# Tuning a nanobody against a DUF1311 protein

The target is a DUF1311 domain-containing protein from Rhodobacterales: MKGLWAVLLLIVPMPAVAQEWDCTDFAALPQQGINACLAEEYARVDAELNAVYQSVLADAQGAMPDLIRTAQRAWIPFRDAACEAEAEFMRGAPAEAALRLSCLIRLTETRTDELGYLDHGE

The starting nanobody, numbered sequentially along the chain: EVQLVESGGGLVQAGGSLRLSCVASGISLAFFPMAWYRQPPGNERDWVATILGQSPKYADSVKGRFTVSRDNAKNTLYLQMNSLEPEDTATYYCWDGLFGIWGQGTLVTVSS

Co-folded model of the target and the binder:
Amino acid sequence: MKGLWAVLLLIVPMPAVAQEWDCTDFAALPQQGINACLAEEYARVDAELNAVYQSVLADAQGAMPDLIRTAQRAWIPFRDAACEAEAEFMRGAPAEAALRLSCLIRLTETRTDELGYLDHGE
Amino acid sequence: EVQLVESGGGLVQAGGSLRLSCVASGISLAFFPMAWYRQPPGNERDWVATILGQSPKYADSVKGRFTVSRDNAKNTLYLQMNSLEPEDTATYYCWDGLFGIWGQGTLVTVSS
């Protein structure tokens, strides 16, 4: 009869569903809310990058699709390493994630613009 | 020490325009969430606009009239305010999403 009840409490973690944050008034948010709102924005700009990337690949001809794929494969580990370096400023603090996510948002927006230069029409 | 200094407030007639600036010093804030707030006389501080990366969000009362932007080279956040109304009269504050720091504010008065 012992310990069966403790297992049931571990089955229902609800971090994202239990807390819907208002991502407008950031000053009213605890750090957890700021981090969640930044994670949501990163997901949005990452989806936009992927859409632009696929569009640029679809229009590319000759050697360009392979060159674009090669560049993107190199960019991903660069992005992650660069943002880990920026996050080190706040290592161990609750704001570490906010700094990393802000870097990810910035680099992803920049990369989307750069890929857009390759879509100069046919 | 990180400081935020707002400027550009003043007296303007209804229908006029102002551009507010928030200059950060002590650290680069160009890459963090930044926001504008305002406190009308005798009222609580209200959210005006937030910028995440390059993506702005606005309070409904200012949409289409106000534009938030940033200049990374100058470490400066801007609020362009157009078609000003007497209800826009307030002290305007910038806010930094990394450290939660407020500026001292700049007063905007819109006369009828």

All structures and outcomes here come from computation, not experiment.

## S55G and L98F

Is this mutant a weaker or stronger partner for the target?

Result: Much weaker, the prediction says. Glycine in CDR2 has no side chain to keep S55's hydrogen bonds with target E41 and R44, and nearby T50 and K57 lose contacts too. In CDR3, F98 retains target L99 and adds A95, apparently without compensating.

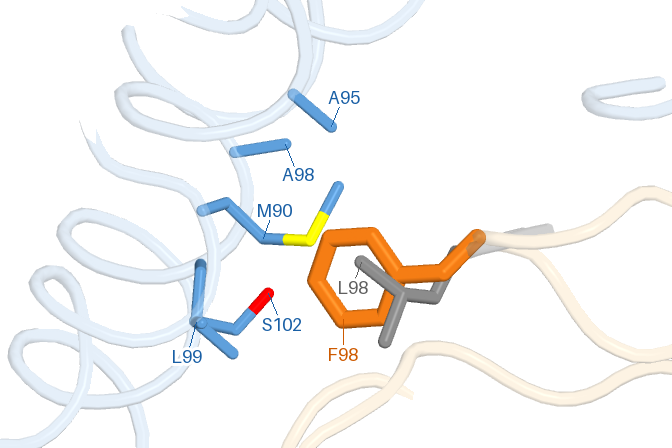
L98F near target A95 and L99, with the old side chain gray, the new one orange and target residues blue. The close-ups each come from a single predicted structure, whose polar contacts are dashed; some don't hold up in repeat predictions, and the text doesn't count them.

## F31D and P33K

Do these changes impair binding?

Result: Yes, severely in the prediction, and no reliable complex emerges. In CDR1, F31 lies against target R106, and P33 against F26 and L38. Lysine probably suits that oily patch poorly, though either change could be responsible.

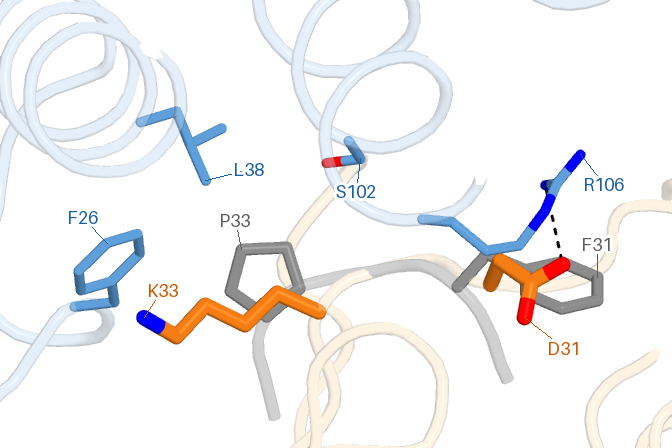
F31D and P33K near target F26, L38 and R106.

## F31I, T50S and L52D

What do these changes do to affinity?

Result: They lower predicted affinity sharply, leaving the binder's placement uncertain. The original residues contact target R106, T24, F26 and E41. One plausible problem is that D52 brings a negative charge where leucine meets acidic E41.

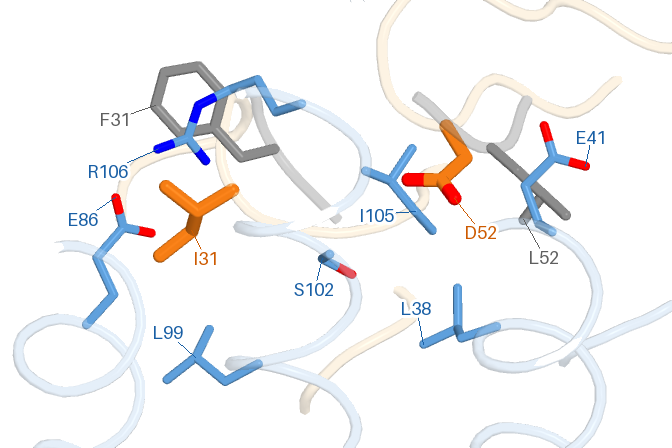
L52D and F31I near target L38, E41 and R106.

## G53H and K57I

Does this CDR2 pair give the target a stronger partner?

Result: No, a weaker one in the model. H53 reaches target R106, but I57 drops lysine's hydrogen bond to the C23 backbone. Binder Q54 and S55 also lose bonds to target E109 and R44, suggesting a displaced loop.

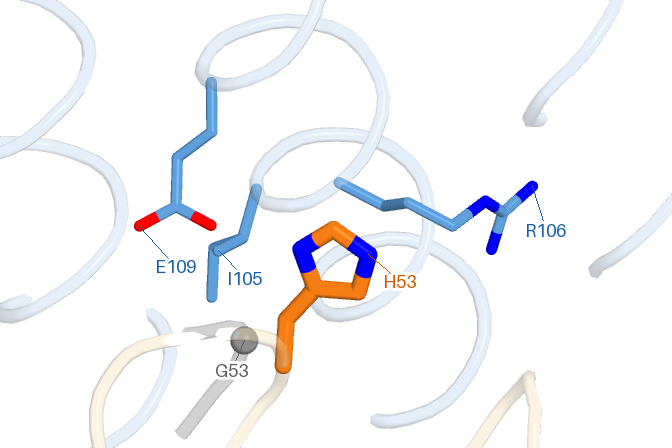
G53H near target I105, R106 and E109.

## F31D, G53H and Q54N

Is this mutant a weaker or stronger partner?

Result: Weaker, by prediction. D31 still meets target R106, H53 rests on I105, and N54 hydrogen-bonds to E109. However, binder S55 and K57 lose their hydrogen bonds, so histidine at 53 again accompanies a disturbed CDR2.

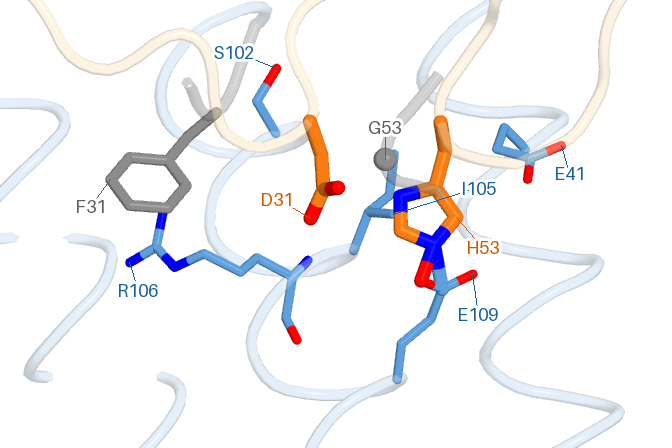
F31D and G53H near target I105, R106 and E109.

## L52I and L98I

Is binding impaired by these two isoleucines?

Result: Not at all; predicted binding improves. I52 keeps target F26 and E41 and adds L38, while I98 shifts from target L99 to A98. Moving a side-chain branch preserves oiliness and may refine the fit, even as binder K57 loses its hydrogen bond. This mutant becomes the baseline.

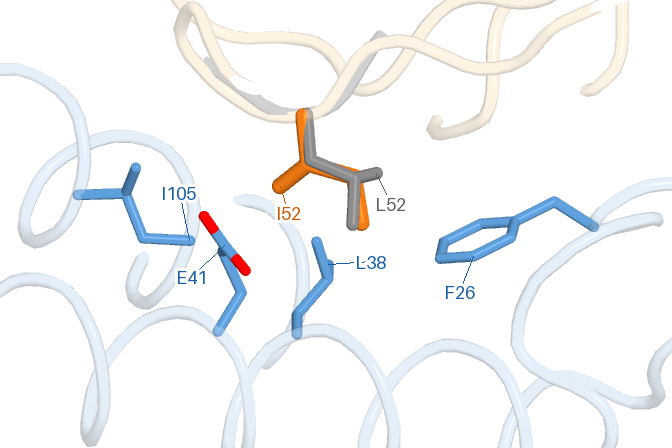
L52I near target F26, L38 and E41.

## P33R and W95E

What does this pair do to affinity?

Result: Expected affinity plunges, and the model finds no convincing arrangement. Binder P33 and CDR3's W95 cover target F26, along with L38 and A27 respectively. Burying charges against these nonpolar residues is probably costly.

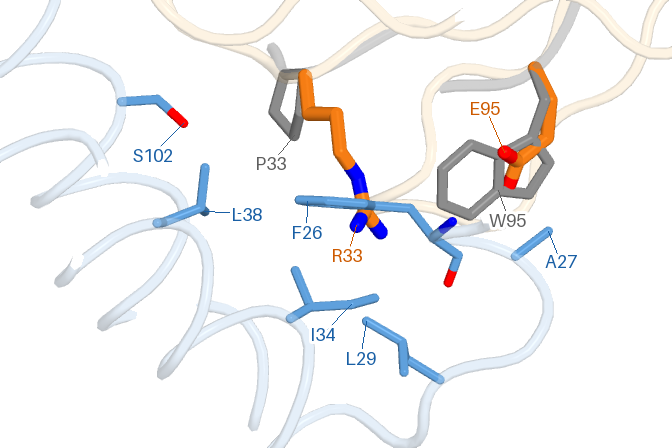
P33R and W95E, laid onto the earlier design's pose, near target F26, A27 and L38.

## T50V

Does T50V make a stronger partner than the baseline?

Result: Yes, a stronger one is predicted. Valine resembles threonine in shape but replaces its hydroxyl with a methyl. It gives up the hydrogen bond to target T24's backbone and stays against F26, which may prefer a nonpolar neighbor. Binder K57 regains its bond to target C23, while I52 slips off L38. T50V joins the baseline.

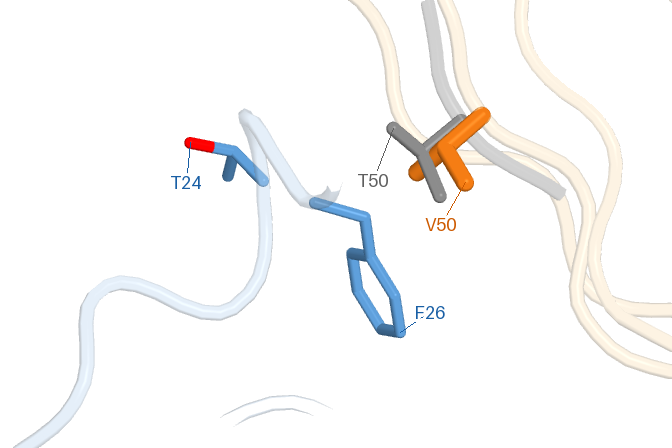
T50V near target T24 and F26.

## K57Y and I98F

Is this mutant a weaker or stronger partner?

Result: Far weaker, as modelled. Y57 trades the target C23 backbone for hydrogen bonds with E41 and R44. F98 moves from target A98 and L99 to M90 and A95, while binder F99 loses M90. The new ring may crowd out its neighbor.

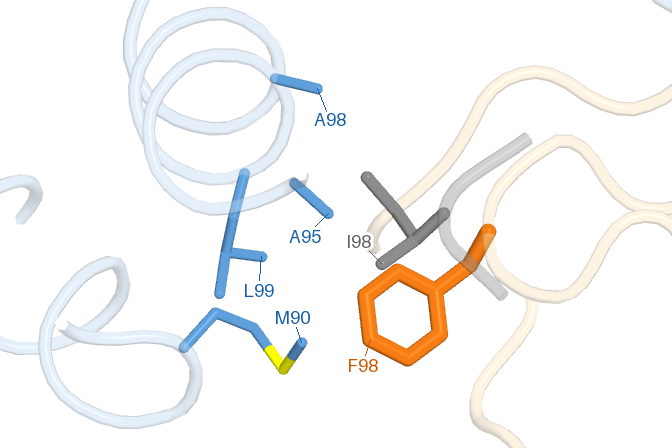
I98F near target M90, A95, A98 and L99.

## S55Y and I98T

Do these changes impair binding?

Result: Yes, predicted binding suffers greatly. Y55 leans on target E41 without serine's hydrogen bonds to E41 and R44. The smaller, polar T98 loses its hold on target A98 and L99. Either loss could matter.

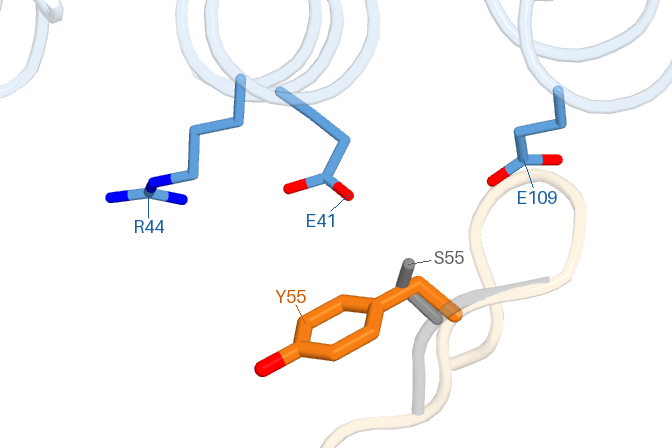
S55Y near target E41, R44 and E109.

## I52S

What does I52S do to affinity?

Result: It lowers computed affinity. Isoleucine sits firmly against target F26 and E41, whereas serine only grazes them. This lone change suggests that position 52 needs nonpolar bulk.

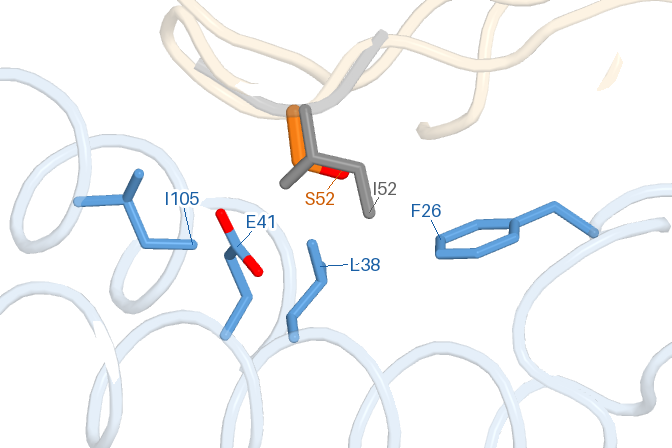
I52S near target F26, L38, E41 and I105.

## F31L, G53A and F99Y

Does this trio give the target a stronger partner?

Result: Yes, according to the prediction. A53's added methyl settles against target I105 and R106, which may firm up CDR2. Binder I52 gains target L38 and I105, and S55 switches from E41 to E109, though V50 and K57 lose contacts.

L31 only brushes target E86 and L99, where phenylalanine now sits in the baseline, and Y99 keeps M90 but loses F89. No change can be credited alone, and all three carry forward.

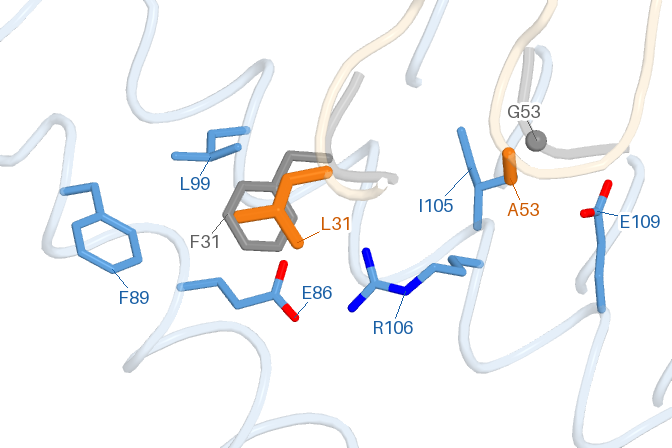
F31L and G53A near target E86, L99, I105 and R106.

## L31I

Is the L31I mutant a weaker or stronger partner?

Result: Weaker, the model suggests. Isoleucine makes firmer contact with target L99 than leucine does, so the contacts don't explain the decline.

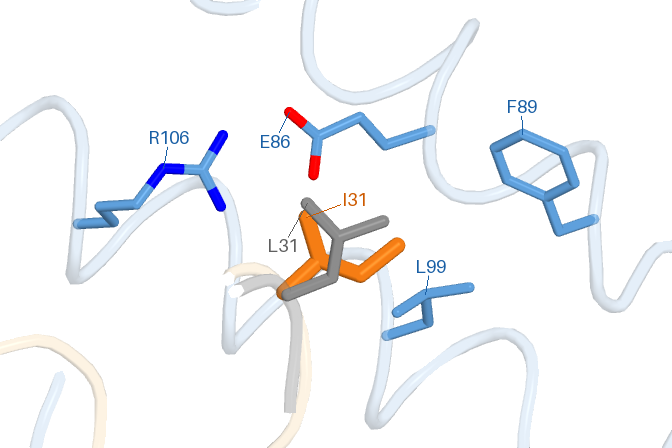
L31I near target E86, F89, L99 and R106.

## F32L, S55N and G97N

Is binding impaired here?

Result: Yes, in the prediction. N55 adds a hydrogen bond to target E41, and N97 reaches F26. But L32 loses phenylalanine's contact with target L99, and binder A53 leaves I105. The lost packing may outweigh the gains.

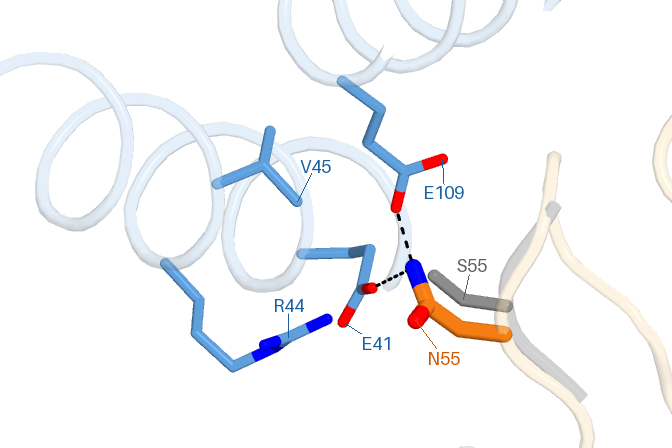
S55N near target E41, R44 and E109.

## V50Y, A53L and K57I

What do these CDR2 changes do to affinity?

Result: Modelled affinity falls steeply, with no trustworthy binding position. V50 and K57 only skim target T24 and C23, while A53 already sits against I105 and R106. Tyrosine or leucine may need more room than is available.

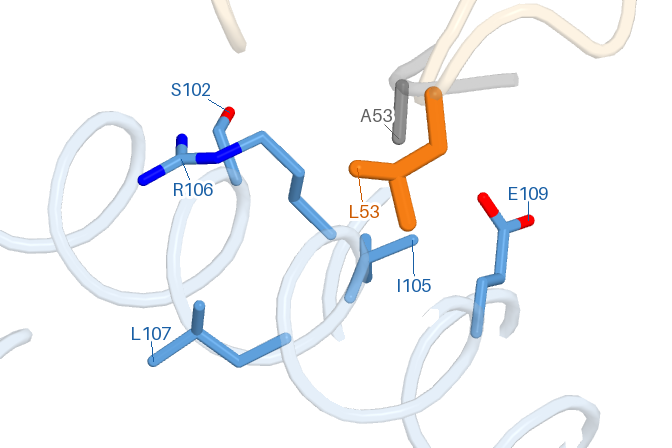
A53L, laid onto the earlier design's pose, near target I105, R106 and E109.

## G97S and Y99F

Does this pair make a stronger partner than the baseline?

Result: No, a roughly equivalent one is predicted. Like glycine, S97 only grazes target I34. F99 contacts target M90 as tyrosine does, suggesting the hydroxyl is dispensable. The baseline stays.

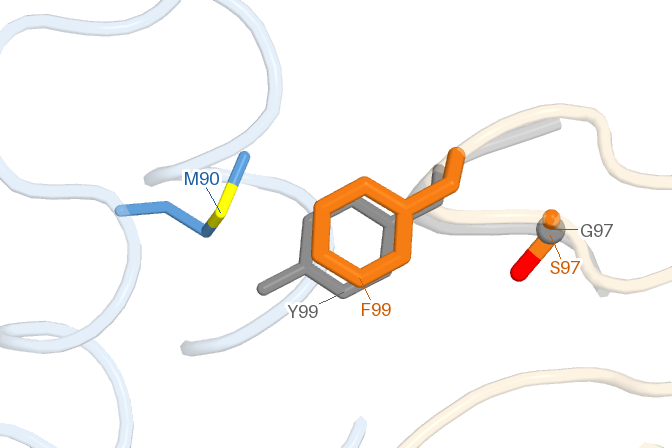
Y99F and G97S with target M90.

## A53R and W95V

Is this mutant a weaker or stronger partner?

Result: Much weaker in the model, which cannot place it reliably. Arginine brings bulk and positive charge toward target R106, which alanine touches. Valine offers far less surface than tryptophan to cover target F26 and A27. Either could unsettle the interface.

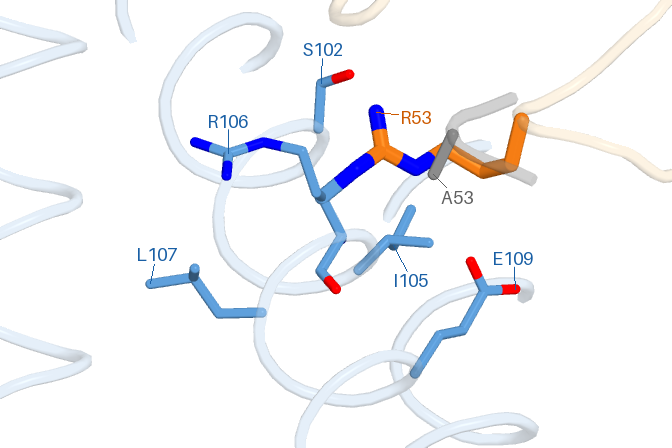
A53R near target I105, R106 and E109.

## V50T and I98A

Do these changes impair binding?

Result: Yes, expected binding weakens. T50, like valine, merely brushes target T24, but restores the residue that fared worse earlier. A98 lacks isoleucine's reach to target M90, A98 and L99. A new hydrogen bond from binder Q54 to target T110 apparently cannot compensate.

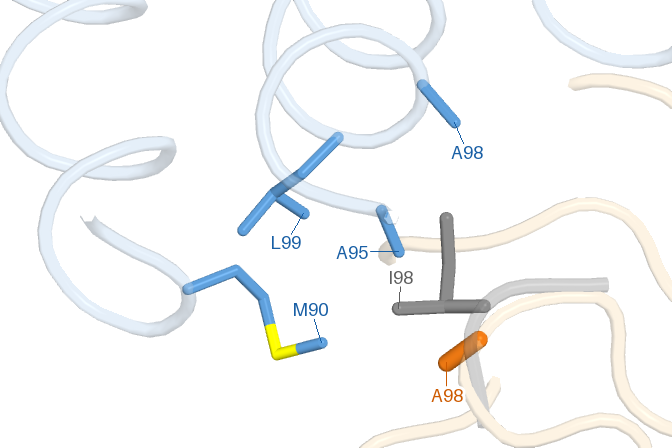
I98A near target M90, A95, A98 and L99.

## The final design

The best design carries F31L, T50V, L52I, G53A, L98I and F99Y. Its interface is modelled with confidence, and it is predicted to bind far better than the start.

Its sequence: EVQLVESGGGLVQAGGSLRLSCVASGISLALFPMAWYRQPPGNERDWVAVIIAQSPKYADSVKGRFTVSRDNAKNTLYLQMNSLEPEDTATYYCWDGIYGIWGQGTLVTVSS

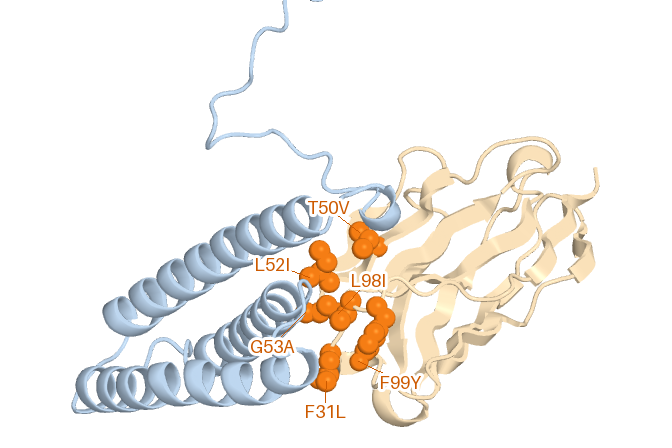
The final complex, with the target pale blue, the binder pale orange and changed side chains as orange spheres.

## What this target wants

The predictions favor keeping the aromatic residues that meet target T24 through A27: framework Y37, W47 and W102, plus CDR3's W95. Y37 and W47 also supply hydrogen bonds, though none of these framework residues is varied.

In CDR2, they favor valine at 50, isoleucine at 52 against target F26, L38, E41 and I105, and a small alanine at 53 against I105 and R106. Binder Q54 and S55 provide polar partners for target E109.

Around target M90, A98 and L99, the preferred binder residues are phenylalanine at 32, isoleucine at 98 and either tyrosine or phenylalanine at 99. At binder position 31, leucine beats isoleucine.

The predictions discourage charges at binder positions 33, 52 and 95, bulk at 50 and 53, replacing S55, and aromatic or small side chains at 98. Most of these warnings come from combined changes, so they are less certain than the lessons of T50V, I52S and L31I.